Client: The target is a sigma-70 family RNA polymerase sigma factor from Actinomycetota.

Target sequence: MDDRRRRFQRIYDDNYELILGYALRRTATADDAADVVADTFLTAWRRLDDVPDGERARLWLYGTARKLLGNHYRSLHRQRRLTEQLRTDLPRLVGHTTSATGDGPDADSISAAFARLTGQDRDLLILVGWEDLDPGQIAEVLGCTRATARVRLHRARKRFTQALEKEGLQRNGAGGHEVSGWATARPGQEETR

Starting binder: DSVEILIYIVIASAIITLSFYAALAKRKAEKGEPGVETVLKIIAKKLKELKEKLDRLIKKENS

Predicted structure:
Amino acid sequence: MDDRRRRFQRIYDDNYELILGYALRRTATADDAADVVADTFLTAWRRLDDVPDGERARLWLYGTARKLLGNHYRSLHRQRRLTEQLRTDLPRLVGHTTSATGDGPDADSISAAFARLTGQDRDLLILVGWEDLDPGQIAEVLGCTRATARVRLHRARKRFTQALEKEGLQRNGAGGHEVSGWATARPGQEETR
Amino acid sequence: DSVEILIYIVIASAIITLSFYAALAKRKAEKGEPGVETVLKIIAKKLKELKEKLDRLIKKENS
Repeated sequence: MDDRRRRFQRIYDDNYELILGYALRRTATADDAADVVADTFLTAWRRLDDVPDGERARLWLYGTARKLLGNHYRSLHRQRRLTEQLRTDLPRLVGHTTSATGDGPDADSISAAFARLTGQDRDLLILVGWEDLDPGQIAEVLGCTRATARVRLHRARKRFTQALEKEGLQRNGAGGHEVSGWATARPGQEETR
Repeated sequence: DSVEILIYIVIASAIITLSFYAALAKRKAEKGEPGVETVLKIIAKKLKELKEKLDRLIKKENS
């Protein structure tokens, strides 16, 4: 096994989860996501001399996956559900974190605010929040200048802050609301069976 | 700008990304496909990493 094969294996092992997560967010099916992952790493193998060393490989791979998908951003309204593991563990983590920062928004408000954003703004904030990219790295992924990436990131953050504020106002204003106004008589009392 | 908003961005990003992993695990389990355990291990690893990241950001916010 030569040094090229060893280098590629490290790139694959270090980045497989990143590329899978990216593809899953942007494809309609798991099979399509698997195809994007396979095509991304096939491209990396064919162009291994172009793939940077270290952390910058991640940026190259993400940019490659983005090009393979084009601009096919997907709405957060895909029917996704947390697994049982996530339905318990994630709300506890979020509640612990938001309690430590004061009277901040809860997980539902945060999710709703994020859902108000455009797909482009959500993707940009995910690059920050999940992928830990700074503006220079984002610029490399998107094929734009650092200054452009900073402006777009600033605007995305501002829109998210505004969405959080709107969720807080709607939550407070709806404090005495009813769900859809539809009465839910207890079927079990008259007949549950 | 602030560390507080970054914390919420991290939380939102995690909710969305982990939900996609969860949906993948669920589809594999429903279809009898291999790899459910691998996806569940990814979820567990990412939850641990998320907790550590949020703890660091909370310290930064409170410093």

Consultant: All structures and binding changes here come from a computational model judging predicted interfaces, not from measurement.

Client: What happens with arginine in place of the binder's Phe20, glutamate in place of Leu24 and arginine in place of Lys28?

Consultant: Predicted binding is improved, and this variant becomes the parent for further changes. The binder shifts, and positions 20 and 24 leave target Leu24. Arg20 hydrogen-bonds to the target's Gln79 and Arg25 backbone, Glu24 to its Ala30 backbone, and Arg28 gains a salt bridge to its Asp31. Polar groups seem to suit this region, though no single change can take the credit.

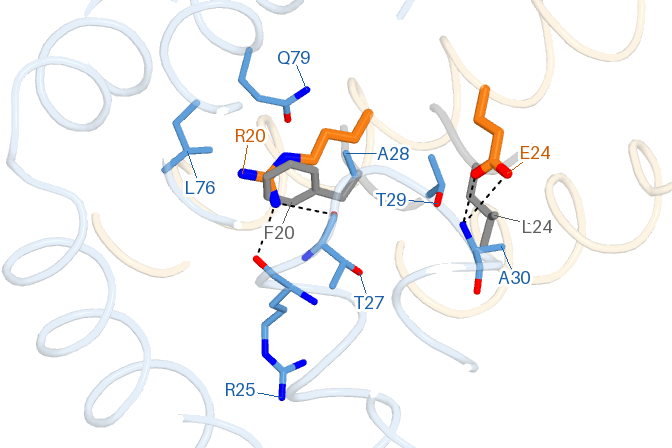
Arginine in place of Phe20 and glutamate in place of Leu24 (old gray, new orange), with target Arg25, Ala30 and Gln79 (blue). Here and below, any dashes link polar atoms that lie close in one sampled model; the description keeps to bonds found in a majority of the models.

Client: And arginine in place of Val39, with methionine in place of Lys45?

Consultant: That underperforms in silico. Arg39 pairs with target Asp31, but Met45 gives up the salt bridge to target Glu17, a loss that may outweigh the gain.

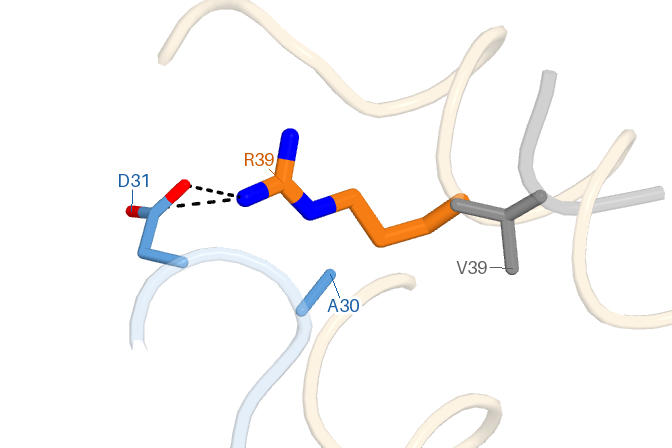
Arginine in place of Val39, with target Ala30 and Asp31.

Client: What about leucine in place of Glu4, leucine in place of Ala12 and histidine in place of Arg27?

Consultant: Predicted binding is greatly reduced, and no reliable complex emerges. Ala12 sits against target Ile110 and Phe114, where leucine may be too bulky, although the other changes could contribute.

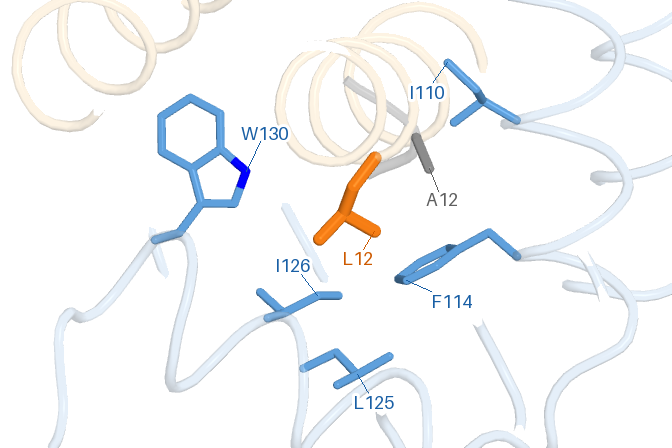
Leucine in place of Ala12, overlaid on the parent's pose, with target Ile110 and Phe114.

Client: Arginine in place of Glu4, tryptophan in place of Leu18 and lysine in place of Tyr21?

Consultant: This underperforms badly in silico, leaving the binder's placement uncertain. In the parent, Leu18 touches target Leu90, and Tyr21 lies along the target's Thr27 to Ala30, forming hydrogen bonds. Losing that ring is one plausible cause.

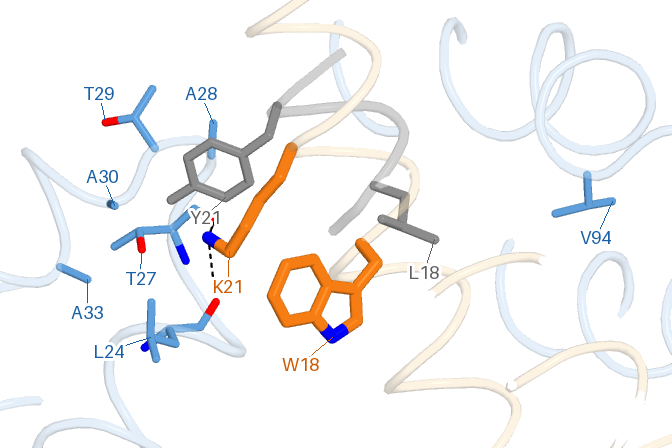
Lysine in place of Tyr21 and tryptophan in place of Leu18, with target Thr27, Thr29 and Val94.

Client: How about leucine in place of Val10, lysine in place of Arg20 and aspartate in place of Tyr21?

Consultant: Predicted binding is sharply reduced. Leu10 still meets target Gly129 and Trp130, but Lys20 loses arginine's hydrogen bonds, and Asp21 has no lasting hold on the target. That suggests the trouble lies at positions 20 and 21.

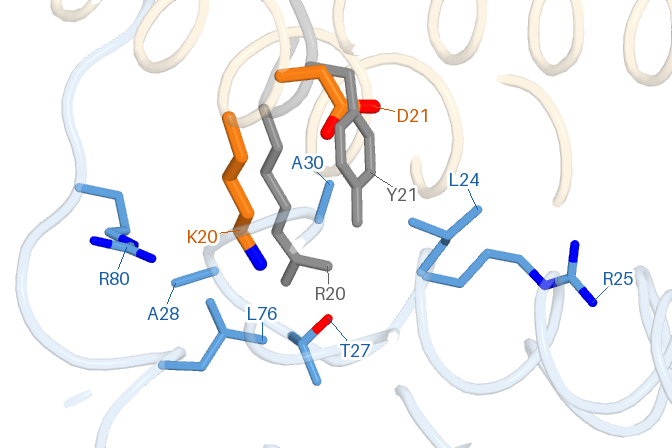
Lysine in place of Arg20 and aspartate in place of Tyr21, with target Arg25, Thr27 and Leu76.

Client: Leucine in place of Val10 again, with valine in place of Leu18 and leucine in place of Arg20?

Consultant: It falls far below the parent in silico, with no dependable structure to inspect. Leucine cannot make Arg20's side-chain hydrogen bonds, which may be part of the reason.

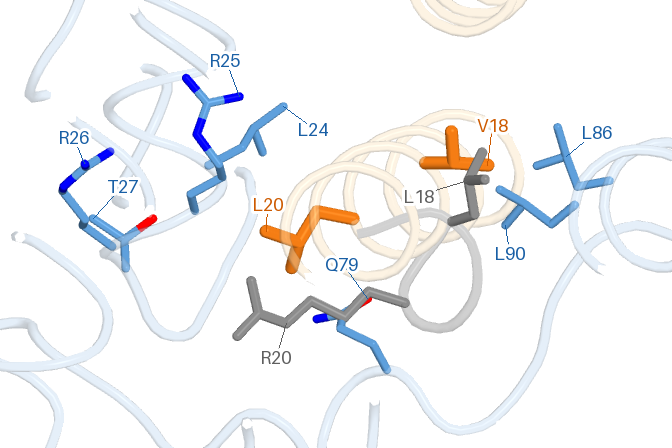
Leucine in place of Arg20 and valine in place of Leu18, with target Arg25, Gln79 and Leu90.

Client: What of methionine in place of Asp1 and phenylalanine in place of Tyr21?

Consultant: Predicted binding is essentially unchanged, so the parent stays. Met1 settles against target Val128, Leu153 and Arg157. Phe21 loses tyrosine's hydrogen bonds but keeps much of its packing. Either the ring matters more than the hydroxyl, or the changes offset each other.

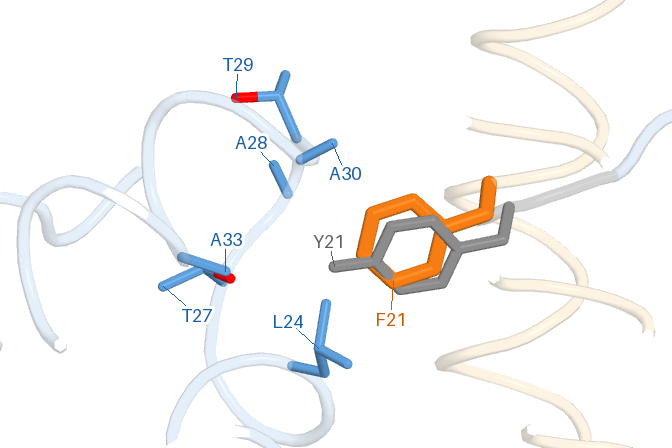
Phenylalanine in place of Tyr21, with target Leu24, Thr27 and Thr29.

Client: Glycine in place of Tyr8, with tryptophan in place of both Ala23 and Leu47?

Consultant: The variant underperforms severely in silico and cannot be placed reliably. Glycine removes a ring that rests on target Pro105, Ile110, Phe160 and Leu164. That is probably costly, though the bulky tryptophans may also interfere.

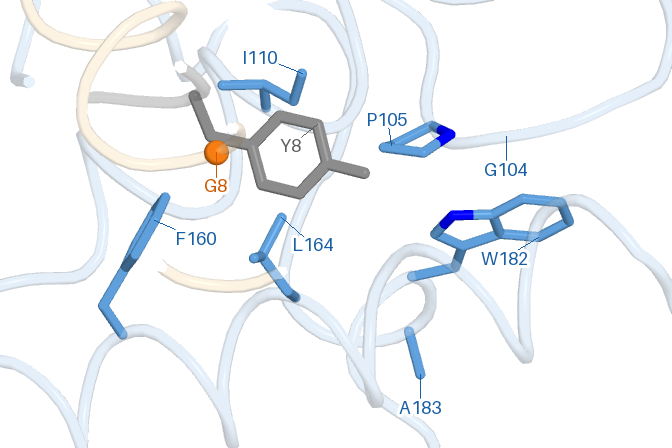
Glycine in place of Tyr8, with target Pro105, Ile110 and Phe160.

Client: And glycine in place of Ala12, with leucine in place of Lys46?

Consultant: This outperforms the parent in silico, and both changes carry forward. Leu46 keeps the contact with target Leu24 while removing a positive charge near target Arg25. Gly12 only grazes target Ile110 and Phe114, so relief of repulsion is the likelier explanation, though it is not isolated.

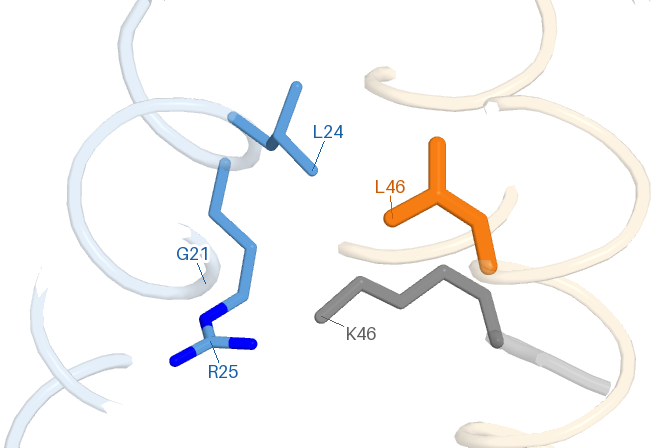
Leucine in place of Lys46, with target Leu24 and Arg25.

Client: Methionine in place of Asp1, aspartate in place of Glu24 and tryptophan in place of Glu49?

Consultant: Predicted binding is improved, making this the parent. Where Glu49 hardly reached the target, Trp49 spreads over its Glu17, Leu20, Gly21 and Leu24; a glycine in a helix can leave room for a broad ring. Met1 trades a salt bridge with target Arg157 for added packing on target Val128 and Leu153, while Asp24 keeps the bond to target Ala30. The extra nonpolar contact plausibly explains the joint gain.

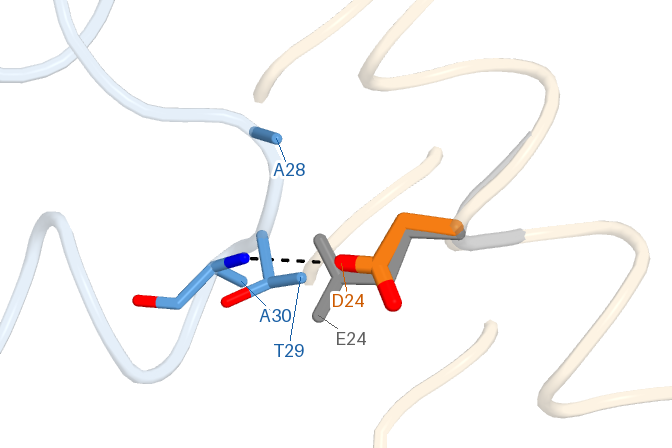
Aspartate in place of Glu24, with the old binder overlaid on the new pose beside target Thr29 and Ala30.

Client: What about valine in place of Leu46 and tyrosine in place of Trp49?

Consultant: The variant is about level in silico and is not kept. Val46 still touches target Leu24, while Tyr49 meets the target's Gly21 and Trp130 and hydrogen-bonds to its Glu17. Similar side chains appear acceptable here.

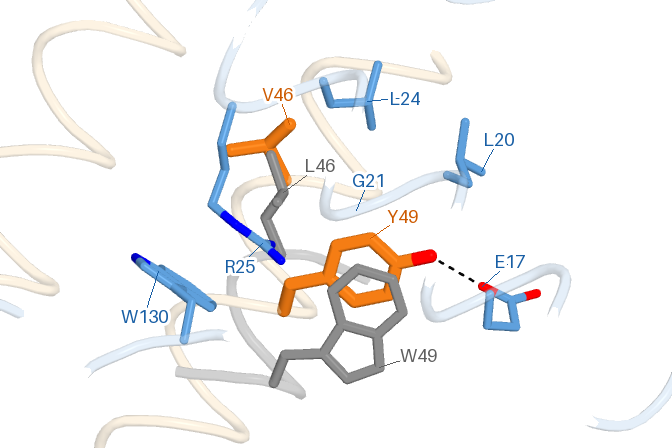
Tyrosine in place of Trp49 and valine in place of Leu46, with target Glu17, Leu24 and Trp130.

Client: Valine in place of Leu6, histidine in place of Ile9 and alanine in place of Ser19?

Consultant: Predicted binding is greatly reduced. The binder moves, and none of the new residues keeps a stable contact. Leu6 had rested on target Val128, and Ile9 on target Phe114, Leu125 and Phe160, a greasy patch that probably suits polar histidine poorly.

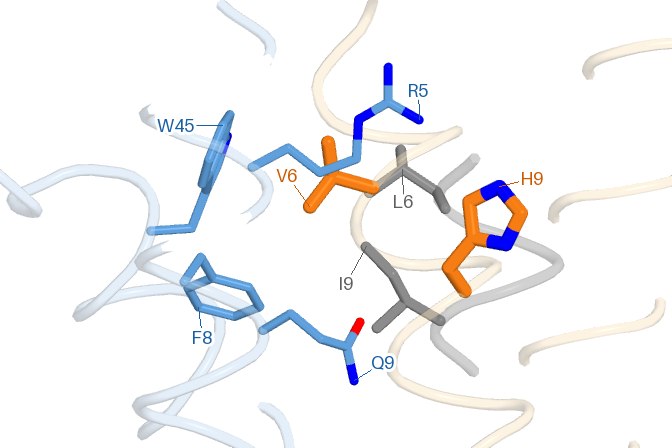
Histidine in place of Ile9 and valine in place of Leu6, with the old binder overlaid on the new pose beside target Arg5, Phe8 and Trp45.

Client: Leucine in place of both Gly12 and Arg20, with valine in place of Lys53?

Consultant: In silico it underperforms by a wide margin, giving no trustworthy complex. Valine cannot reproduce Lys53's salt bridge to target Asp132 or its hydrogen bond to target Gly129. Leucines at 12 and 20 also appeared in earlier steep losses, so the cause stays ambiguous.

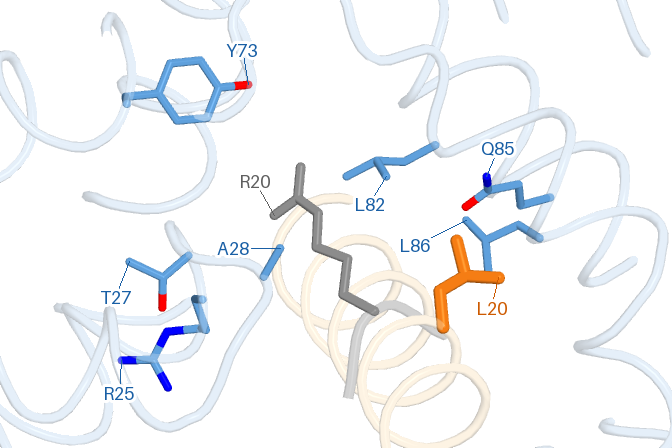
Leucine in place of Arg20, overlaid on the parent's pose, with target Arg25 and Ala28.

Client: How about methionine in place of Ser13, leucine in place of Tyr21 and serine in place of Trp49?

Consultant: Predicted binding is reduced. Met13 fits against target Phe114, Ile126 and Trp130, but Leu21 and Ser49 merely brush the target. The loss of both aromatic surfaces seems the likely cost.

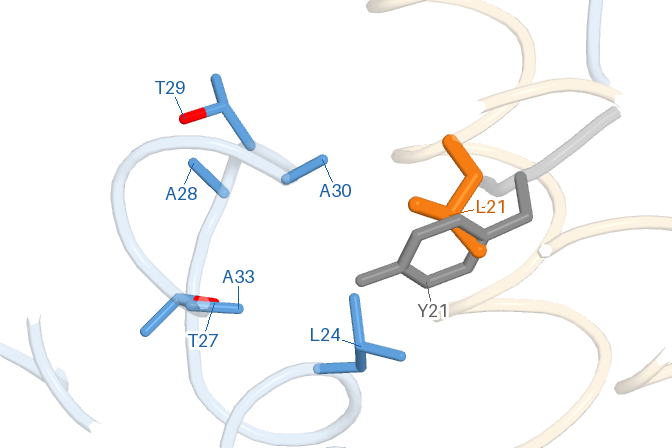
Leucine in place of Tyr21, with target Leu24 and Ala30.

Client: Alanine in place of Gly12, threonine in place of Ser13 and phenylalanine in place of Tyr21?

Consultant: Predicted binding is about the same, and the parent stands. Ala12 touches target Phe114, Thr13 swaps a hydrogen bond to target Trp130 for packing, and Phe21 stays on target Leu24, Ala28 and Thr29. Again the ring seems more important than its hydroxyl.

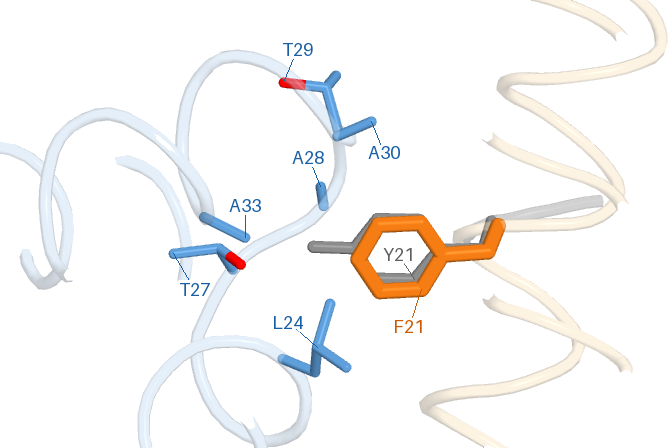
Phenylalanine in place of Tyr21, with target Leu24, Ala28 and Thr29.

Client: And tyrosine in place of Arg28, with glutamate in place of Trp49?

Consultant: That pair underperforms in silico. Tyr28 turns the salt bridge with target Asp31 into a hydrogen bond. Glu49 pairs with target Arg25, but loses tryptophan's packing and brings negative charge near target Glu17. Either change could be responsible.

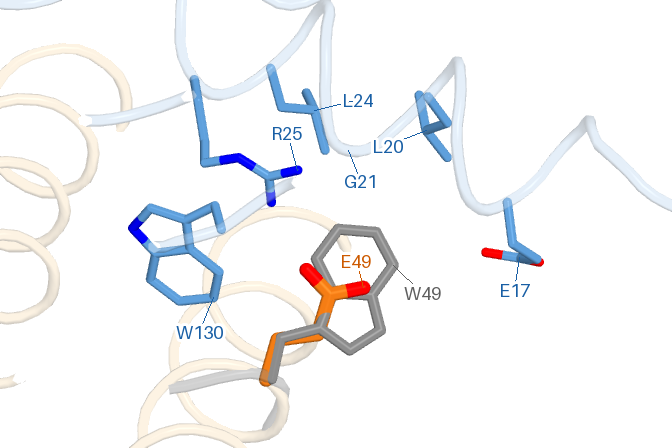
Glutamate in place of Trp49, with target Glu17 and Arg25.

Client: Phenylalanine in place of Ile7, alanine in place of Gly12 and valine in place of Ile16?

Consultant: There is little difference in silico, so the parent remains. Phe7 only skims target Thr97. Ala12 gains packing on target Ile110 and Phe114, while Val16 draws back from target Phe114 and Ala115, perhaps cancelling that gain.

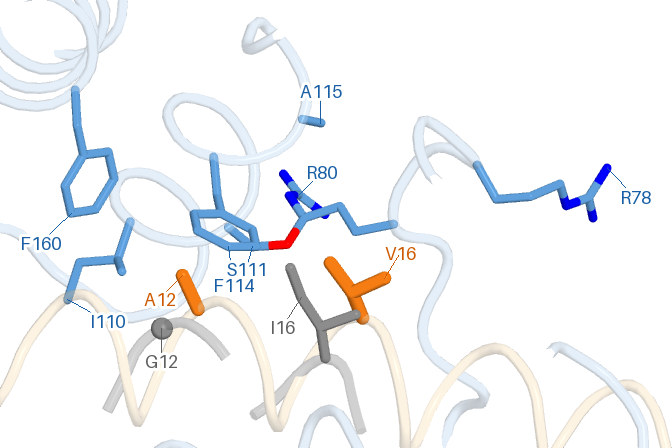
Valine in place of Ile16 and alanine in place of Gly12, with target Ile110, Phe114 and Ala115.

Client: What about valine in place of Ser13 and leucine in place of Ile58?

Consultant: Predicted binding is effectively unchanged, and neither change is kept. Val13 lies against target Arg25, Phe114, Ile126 and Trp130, suggesting serine's hydrogen bond is replaceable. Leu58 reaches target Thr97 without evident benefit.

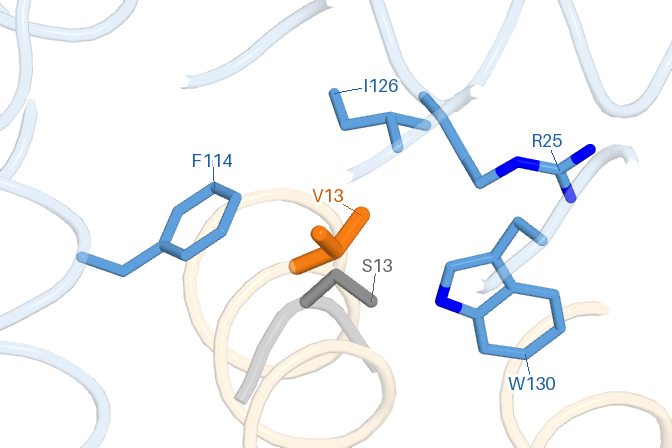
Valine in place of Ser13, with target Phe114, Ile126 and Trp130.

Client: Which design is best overall?

Consultant: The current parent, whose predicted binding is greatly improved over the start, with a confidently modelled interface. It carries Met1, Gly12, Arg20, Asp24, Arg28, Leu46 and Trp49.

Its sequence: MSVEILIYIVIGSAIITLSRYAADAKRRAEKGEPGVETVLKIIAKLLKWLKEKLDRLIKKENS

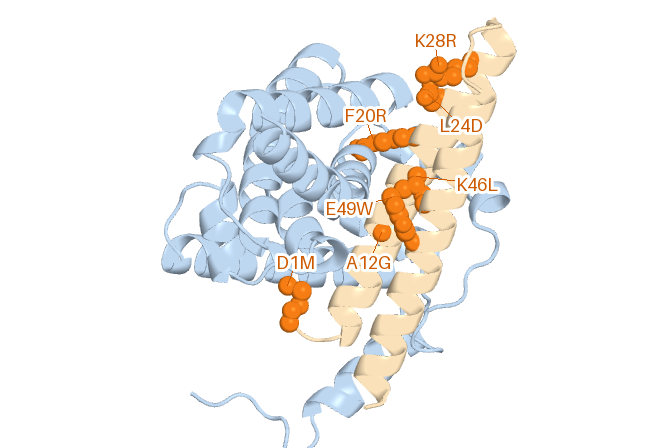
The final complex, with the target pale blue, the binder pale orange and side chains that differ from the start as orange spheres.

Client: So what does this target want from a binder?

Consultant: On the binder's first helix, the predictions favor hydrophobic packing by Tyr8 and Ile9 around target Ile110, Phe114 and Phe160, glycine or alanine at 12, and an aromatic ring at 21. Position 13 tolerates serine, threonine or valine. Near target Ala28 to Asp31, they favor arginine at 20, an acidic residue at 24 and arginine at 28.

On the second helix, they favor a nonpolar residue at 46, an aromatic at 49, and lysines at 45 and 53 facing target Glu17 and Asp132, respectively.

Since the changes came in groups, the cautions are inferences: avoid leucine at 12 or 20, histidine at 9, positive charge at 46, and removing the rings at 8, 21 or 49.